A surface that mixes positive charge with exposed hydrocarbon asks two things of a binder: it must cover nonpolar side chains, and it must avoid burying charged ones without a partner. The site on this HTH hxlR-type domain-containing protein is such a surface, and the binder is a helical miniprotein of 92 residues.

Target sequence: MKKITSKSGCAVETTLSVIGGTWKPIILFRLLLGKMRFMQLAHSIPSVTQRMLTLQLRELECDGVILRTIYPEVPPRVEYELTELGFSLQPILEMMNDWGRNYQKINEVSNDNLDIT

Starting binder sequence: GLRRELREHIALFQEDTEELILLLQTKARYQRLLRQARPGSPAAREYIRQIRRAFMYERQYIASIAALAREIGETIARIARGEDDGADDDDN

A model of the two together, with the target as the first chain:
Amino acid sequence: MKKITSKSGCAVETTLSVIGGTWKPIILFRLLLGKMRFMQLAHSIPSVTQRMLTLQLRELECDGVILRTIYPEVPPRVEYELTELGFSLQPILEMMNDWGRNYQKINEVSNDNLDIT
Amino acid sequence: GLRRELREHIALFQEDTEELILLLQTKARYQRLLRQARPGSPAAREYIRQIRRAFMYERQYIASIAALAREIGETIARIARGEDDGADDDDN
């Protein structure tokens, strides 16, 4: 069930209702690179638990920004990918990433783990 | 918290249920293909193998769903008794 109304009168609240939370922007950012299976996503986000990842993915699917495809194999195979609506978030996700990288540079952290590839 | 745990268990339950439904449909398709195949043919042997695998996974899905249903019921009962933190169901 999607929430469409904004309590604050600011459309940023609507955006956060979809991509807000601990992991949702990160999941969406990973899916910009292409469709992924559950374990590929889990390994690409090492601090998220599999139970939490399942919940996040179901919410993103409910909001229409990802598509979950299940293939009739034995056992079934499940893949996730961005919908057209999900891809429309790409400029926002890229700007969030760029801002974060710049913020790290401002703090003058001198170590090699500032690079994100 | 209990409310986040409940949401997690429900999501897992939904995932397993959808996969079980598709697995059962896939098993039925192999059973139909087997009825049409020449006995003893390589195709018949493959269909039998897939049906046996499907039965194995079916048992696993059923056991997981049953366990999740019990956990969901227990968590709901605990919330109803006021054992949650009583403030916010966001416990990240």

On the target, a helix presents R51, T54, L55 and R58, neighbouring strands carry R68, I70 and V78, and a loop runs from P72 to P76. The binder's first helix spans all three regions, while its second meets the loop. All structures and outcomes here come from computational prediction and assessment of the interface, not from measurement. Each candidate carries mutations in the binder and is compared with the parent, the best design so far.

The first candidate carries R29→K, in the first helix, and shows a large predicted loss. In the parent, R29 only grazes target P72; with lysine, no reliable complex is predicted. Lysine keeps the charge but lacks arginine's flat guanidinium group with its several hydrogen bond donors. That may matter, although so faint a contact does not explain the size of the loss.

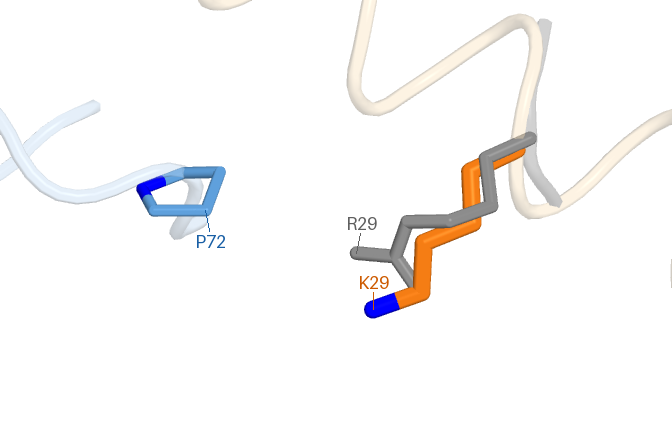
R29→K laid onto the parent's pose near target P72, with the old side chain gray, the new one orange and the target blue. The close-ups each come from a single predicted structure, whose polar contacts are dashed; a bond that most other predictions lack is treated as absent in the text.

With R53→F, in the second helix, predicted binding is much weaker. R53 rests against target V74 and donates a hydrogen bond to its backbone, whereas the mutant has no dependable placement. Phenylalanine could cover a valine but cannot supply that bond, which suggests that the loop needs a polar partner here.

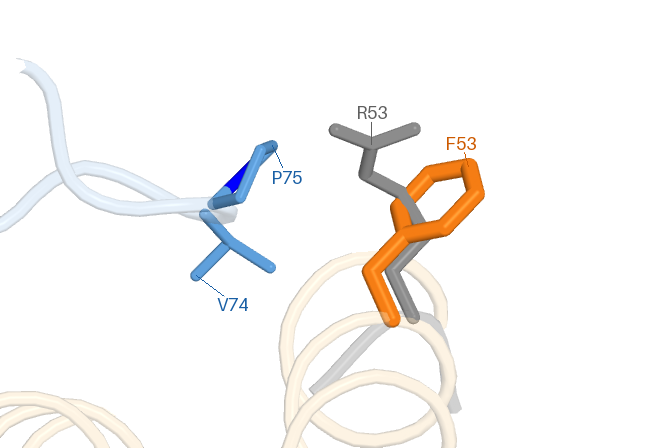
R53→F overlaid on the parent's pose, with target V74 and P75.

R29→F underperforms by a wide margin in silico. An aromatic ring can stack on proline, yet replacing the arginine beside target P72 leaves the binding mode uncertain. Neither charge alone nor a flat ring appears to substitute for R29.

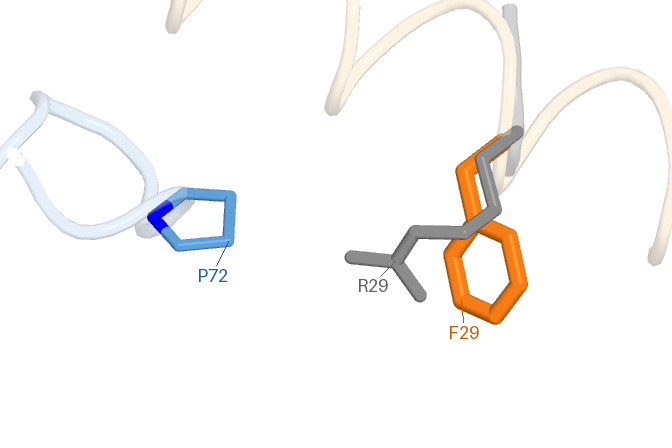
R29→F beside target P72, shown in the parent's pose.

Combining R7→W with R29→V gives a large predicted loss. The parent's R7 lies against target L55, at the opposite end of the site from R29, and the double mutant cannot be placed with confidence. Given the other substitutions at position 29, valine could be enough to cause this, so the effect of tryptophan remains unknown.

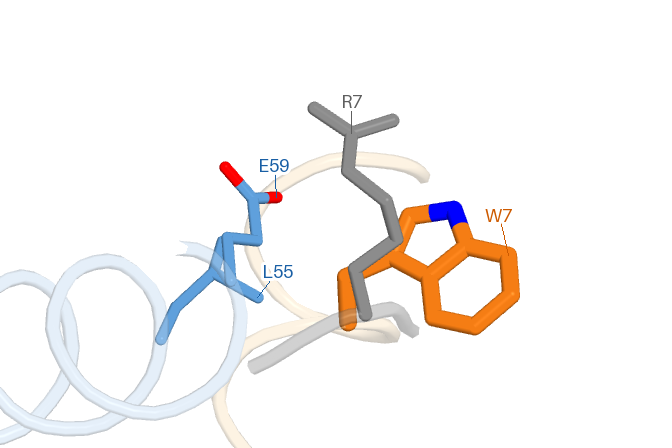
R7→W with target L55 and E59.

The next candidate, Y57→M, is predicted to bind far more weakly. From the second helix, Y57 covers target V74 and P75; with methionine, no convincing arrangement emerges. Both side chains offer nonpolar surface, so the broad, rigid shape of the ring is probably what suits this loop.

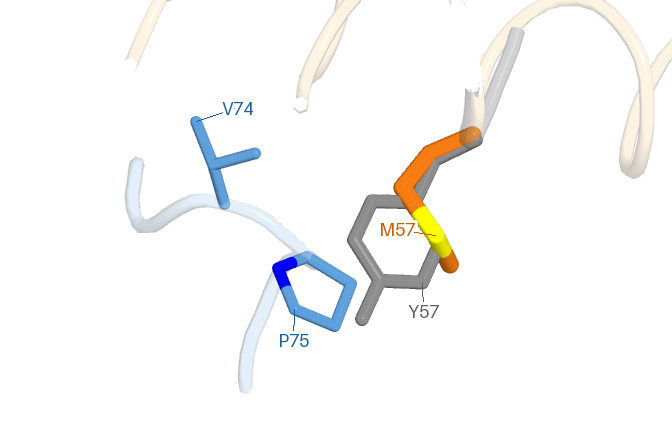
Y57→M superimposed on the parent's pose, with target V74 and P75.

H9→L, in the first helix, brings a predicted gain. Histidine forms a hydrogen bond with target R51, which leucine merely brushes, but binder E8 now reaches target M52 and binder A11 reaches target R58. Leucine favors helical structure and may help this segment settle against the target, repaying the lost bond. This candidate becomes the parent, and L9 is carried forward.

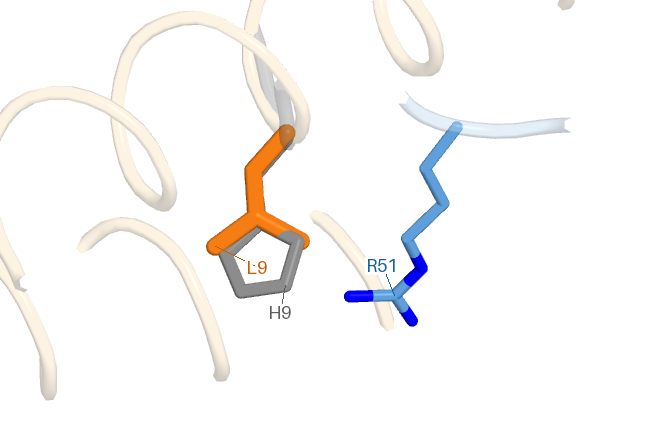
H9→L next to target R51.

The pair E8→D and E71→D underperforms the new parent in silico. E8 lies against target R51, M52 and L55, while D8 keeps only L55. In the second helix, E71 forms a salt bridge with target R51, while D71 makes no lasting contact. Binder R4, R7 and A11 also lose their packing against target M52, L55 and T54, respectively. Aspartate keeps the charge but is a methylene shorter and less suited to helices; either property could contribute, at either position.

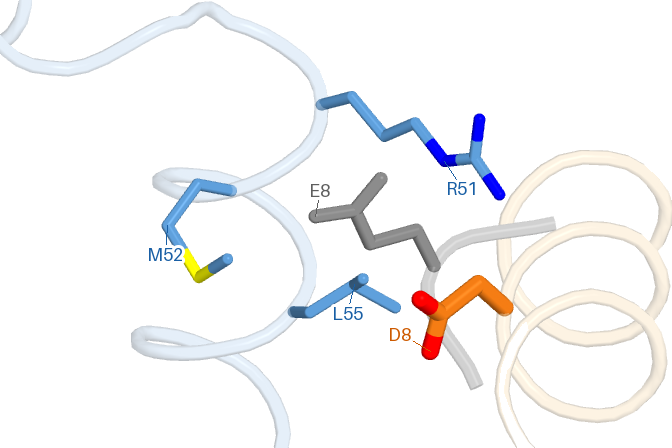
E8→D with target R51, M52 and L55.

For E18→Y, the predicted loss is large. Midway along the first helix, E18 forms salt bridges with target R58 and R68, and the tyrosine variant finds no well-defined position. A bulky neutral ring is presumably a poor replacement for a carboxylate beside these positive charges.

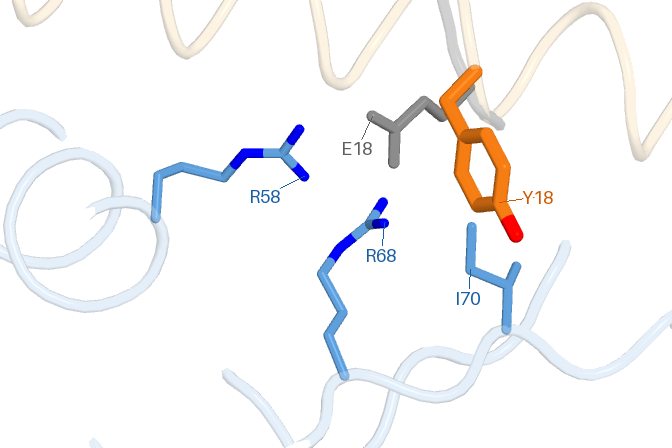
E18→Y laid onto the parent's pose, with target R58, R68 and I70.

E71→Y makes predicted binding much weaker. The salt bridge to target R51 is no longer possible, and the modelled complex becomes unreliable. Together with the aspartate candidate, this suggests that position 71 needs both a negative charge and the reach to deliver it.

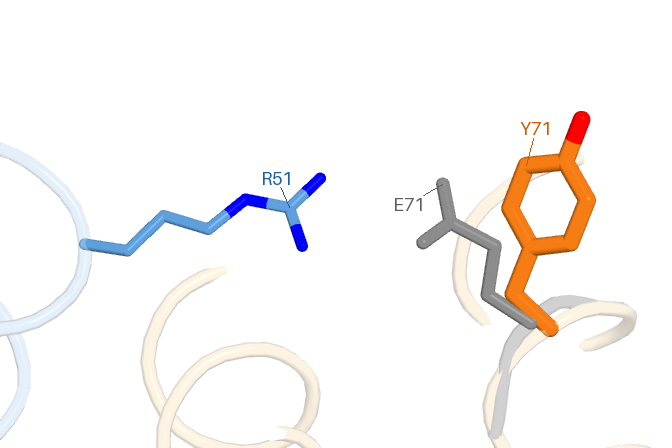
E71→Y near target R51, shown in the parent's pose.

Introducing E15→W results in a predicted loss. The glutamate forms salt bridges with target R58 and R68; tryptophan instead spreads over target T54, L57, R58, R68 and Y80. Meanwhile, binder R4 and E8 lose contact with target M52, and binder R7 with target L55. The large indole may lever the start of the helix away, so that added local packing comes at a cost elsewhere.

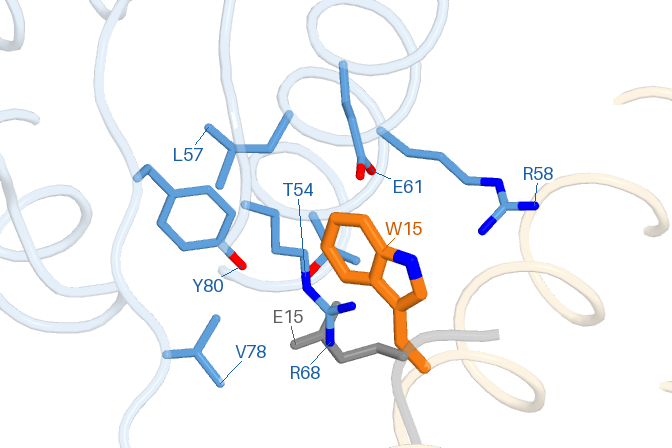
E15→W among target T54, L57, R58, R68 and Y80.

A candidate with both Q50→V and Y57→R falls far behind the parent in silico. Q50 only skims target V74, whereas Y57 covers V74 and P75, and the mutant yields no trustworthy complex. Loss of the ring is a plausible cause, in line with Y57→M, but the two mutations are not separated here.

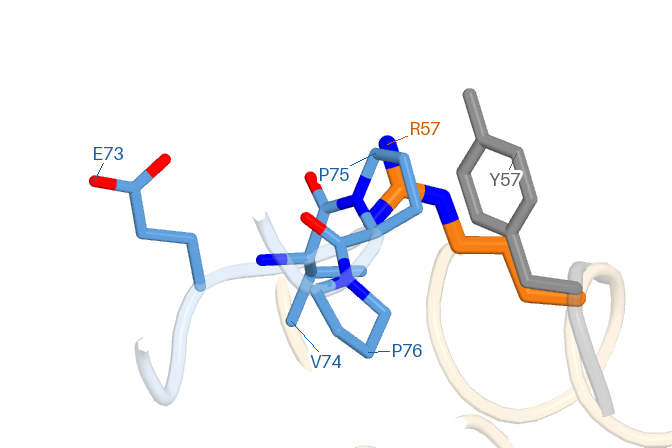
Y57→R overlaid on the parent's pose, with target E73, V74, P75 and P76.

N92→D leaves predicted binding essentially unchanged. At the tip of the binder's tail, asparagine lightly touches target G20 and G21, while aspartate lies against target M52. A terminal residue is often mobile, so exchanging these contacts probably matters little. The mutation is not kept.

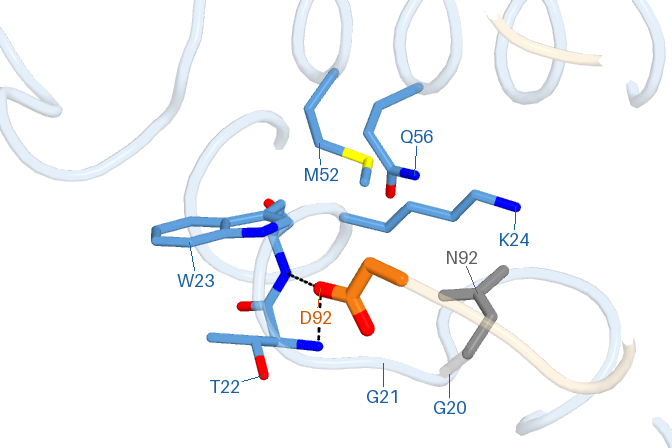
N92→D with target G20, G21, M52 and nearby residues.

L22→Y produces a large predicted loss. In the first helix, L22 sits against target I70, Y71 and P72, where a strand runs into the loop. With tyrosine the docking is uncertain, perhaps because the longer, rigid side chain does not fit the available space.

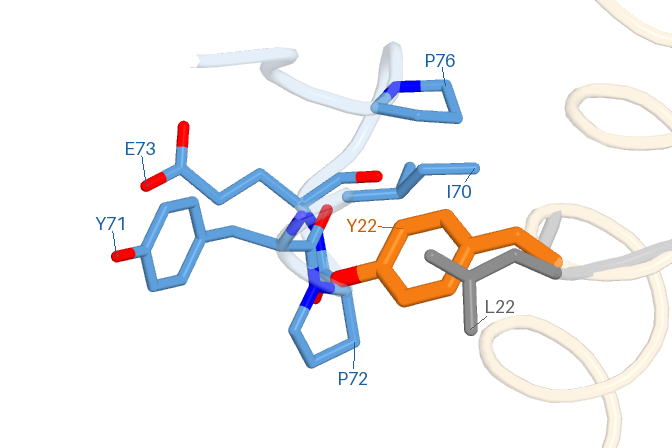
L22→Y in the parent's pose, with target I70, Y71 and P72.

When T26→S accompanies Y61→L, predicted binding is far weaker. T26 makes glancing contact with target P72, E73 and V74, and Y61 leans on target P76; the mutant has no clear binding mode. Both mutations trim surface facing the loop, and one removes a ring from beside a proline, so either could be responsible.

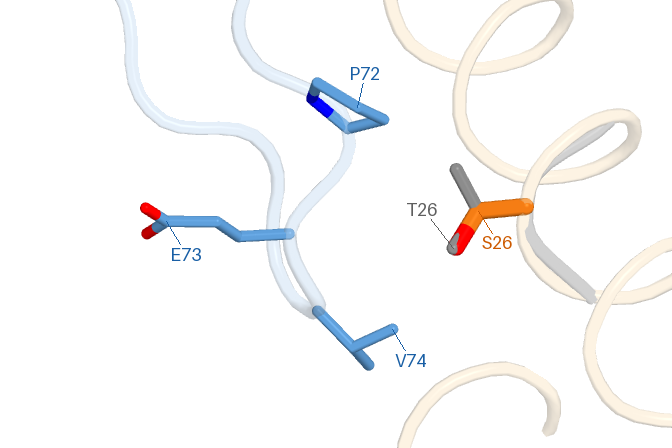
T26→S superimposed on the parent's pose, with target P72, E73 and V74.

E18→A together with L23→K underperforms heavily in silico, and no credible complex is obtained. Alanine cannot make the salt bridges from E18 to target R58 and R68, while lysine puts a charge where L23 meets the nonpolar target residues V74 and P76. Each looks chemically unfavorable, although their shares of the loss are unknown.

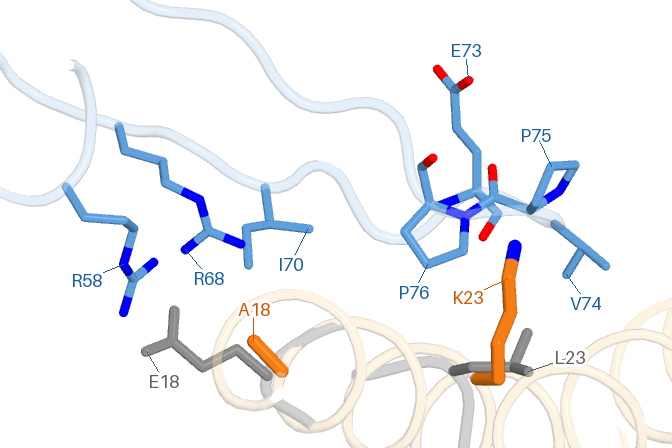
E18→A and L23→K laid onto the parent's pose, with target R58, R68, I70 and E73 to P76.

Pairing E8→K with R53→M leads to a large predicted loss. Lysine reverses the charge of a residue that lies against target R51, M52 and L55, and methionine cannot reproduce the hydrogen bond from R53 to the backbone of target V74. The binder's position is unresolved, so repulsion by R51 and a loosened hold on the loop both remain inferences.

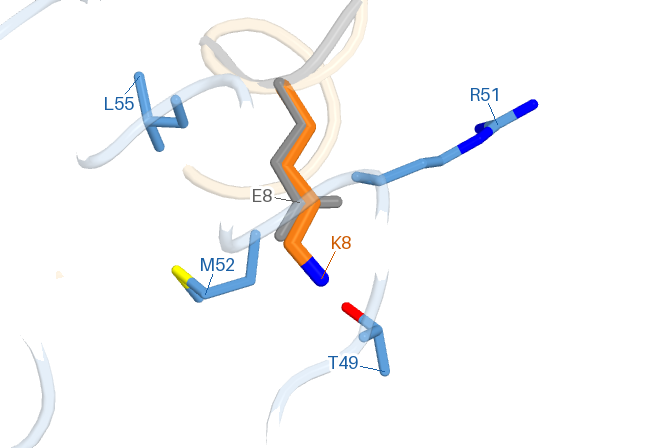
E8→K shown in the parent's pose, with target T49, R51, M52 and L55.

The candidate carrying E15→N and L22→V outperforms the parent by a wide margin in silico. In place of salt bridges to target R58 and R68, N15 makes a hydrogen bond to R58 and rests against R68. V22 keeps target I70 and P72 but gives up Y71, and binder T26 now packs against target P72. The smaller side chains may let the first helix seat more closely, although neither mutation can be credited alone. Both pass into the new parent.

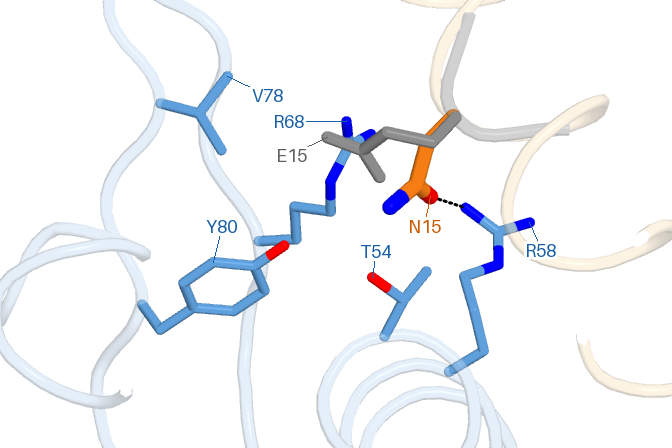
E15→N with target T54, R58, R68, V78 and Y80.

With V22→F, predicted binding becomes much weaker. Valine contacts target I70 and P72, but phenylalanine retains only I70; the binder shifts, and its E19 loses contact with I70. As with tyrosine, an aromatic ring seems too large for this position, so valine stays.

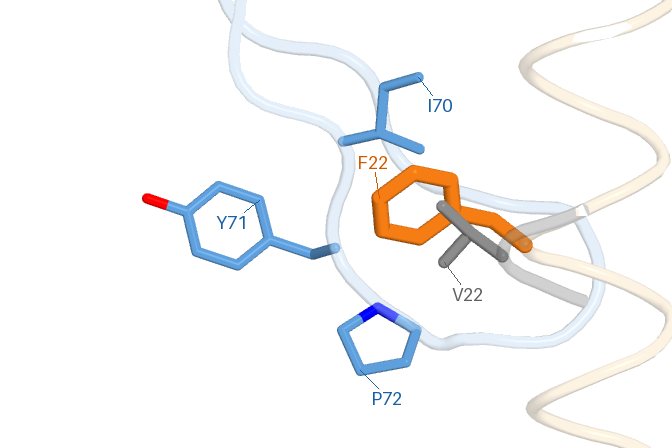
V22→F beside target I70, Y71 and P72.

The best design overall carries H9→L, E15→N and L22→V. Its predicted binding is much stronger than that of the starting binder, and its interface is modelled with confidence.

Final binder sequence: GLRRELRELIALFQNDTEELIVLLQTKARYQRLLRQARPGSPAAREYIRQIRRAFMYERQYIASIAALAREIGETIARIARGEDDGADDDDN

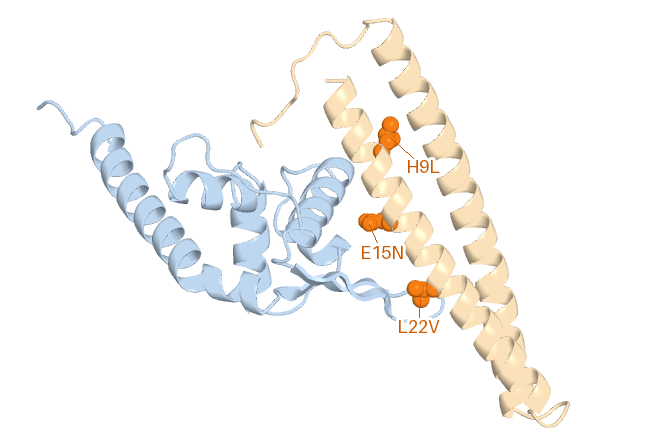
The whole final complex, with the target pale blue, the binder pale orange and the side chains changed by H9→L, E15→N and L22→V as orange spheres.

Around the target's arginines, the predictions favor carboxylates with enough reach: binder E18 pairs with R58 and R68, E19 with R68, and E71 with R51. Not every partner needs a charge, since binder Q14 and N15 engage R58 through hydrogen bonds. Binder R4, R7, E8, A11 and L12 cover the target helix around M52, T54 and L55, and leucine is preferred to histidine at position 9. Several of these positions, including 11, 12 and 19, are never varied, so their roles rest on modelled contacts alone.

From target I70 through the proline-rich loop, the predictions favor a compact aliphatic residue at binder position 22, nonpolar surface from L23, T26 and A54, and tyrosine rings at 57 and, less certainly, 61. They also favor arginine at 29 and 53, which in the final model form hydrogen bonds to the backbone of target P72 and V74, respectively. They disfavor aromatic bulk at 15 and 22 and the replacement of glutamate at 18 or 71, while paired mutations caution against shortening E8 or placing lysine at 8 or 23. In these models, a side chain that lets the whole helix lie against the target is worth more than one that only enlarges its own contact.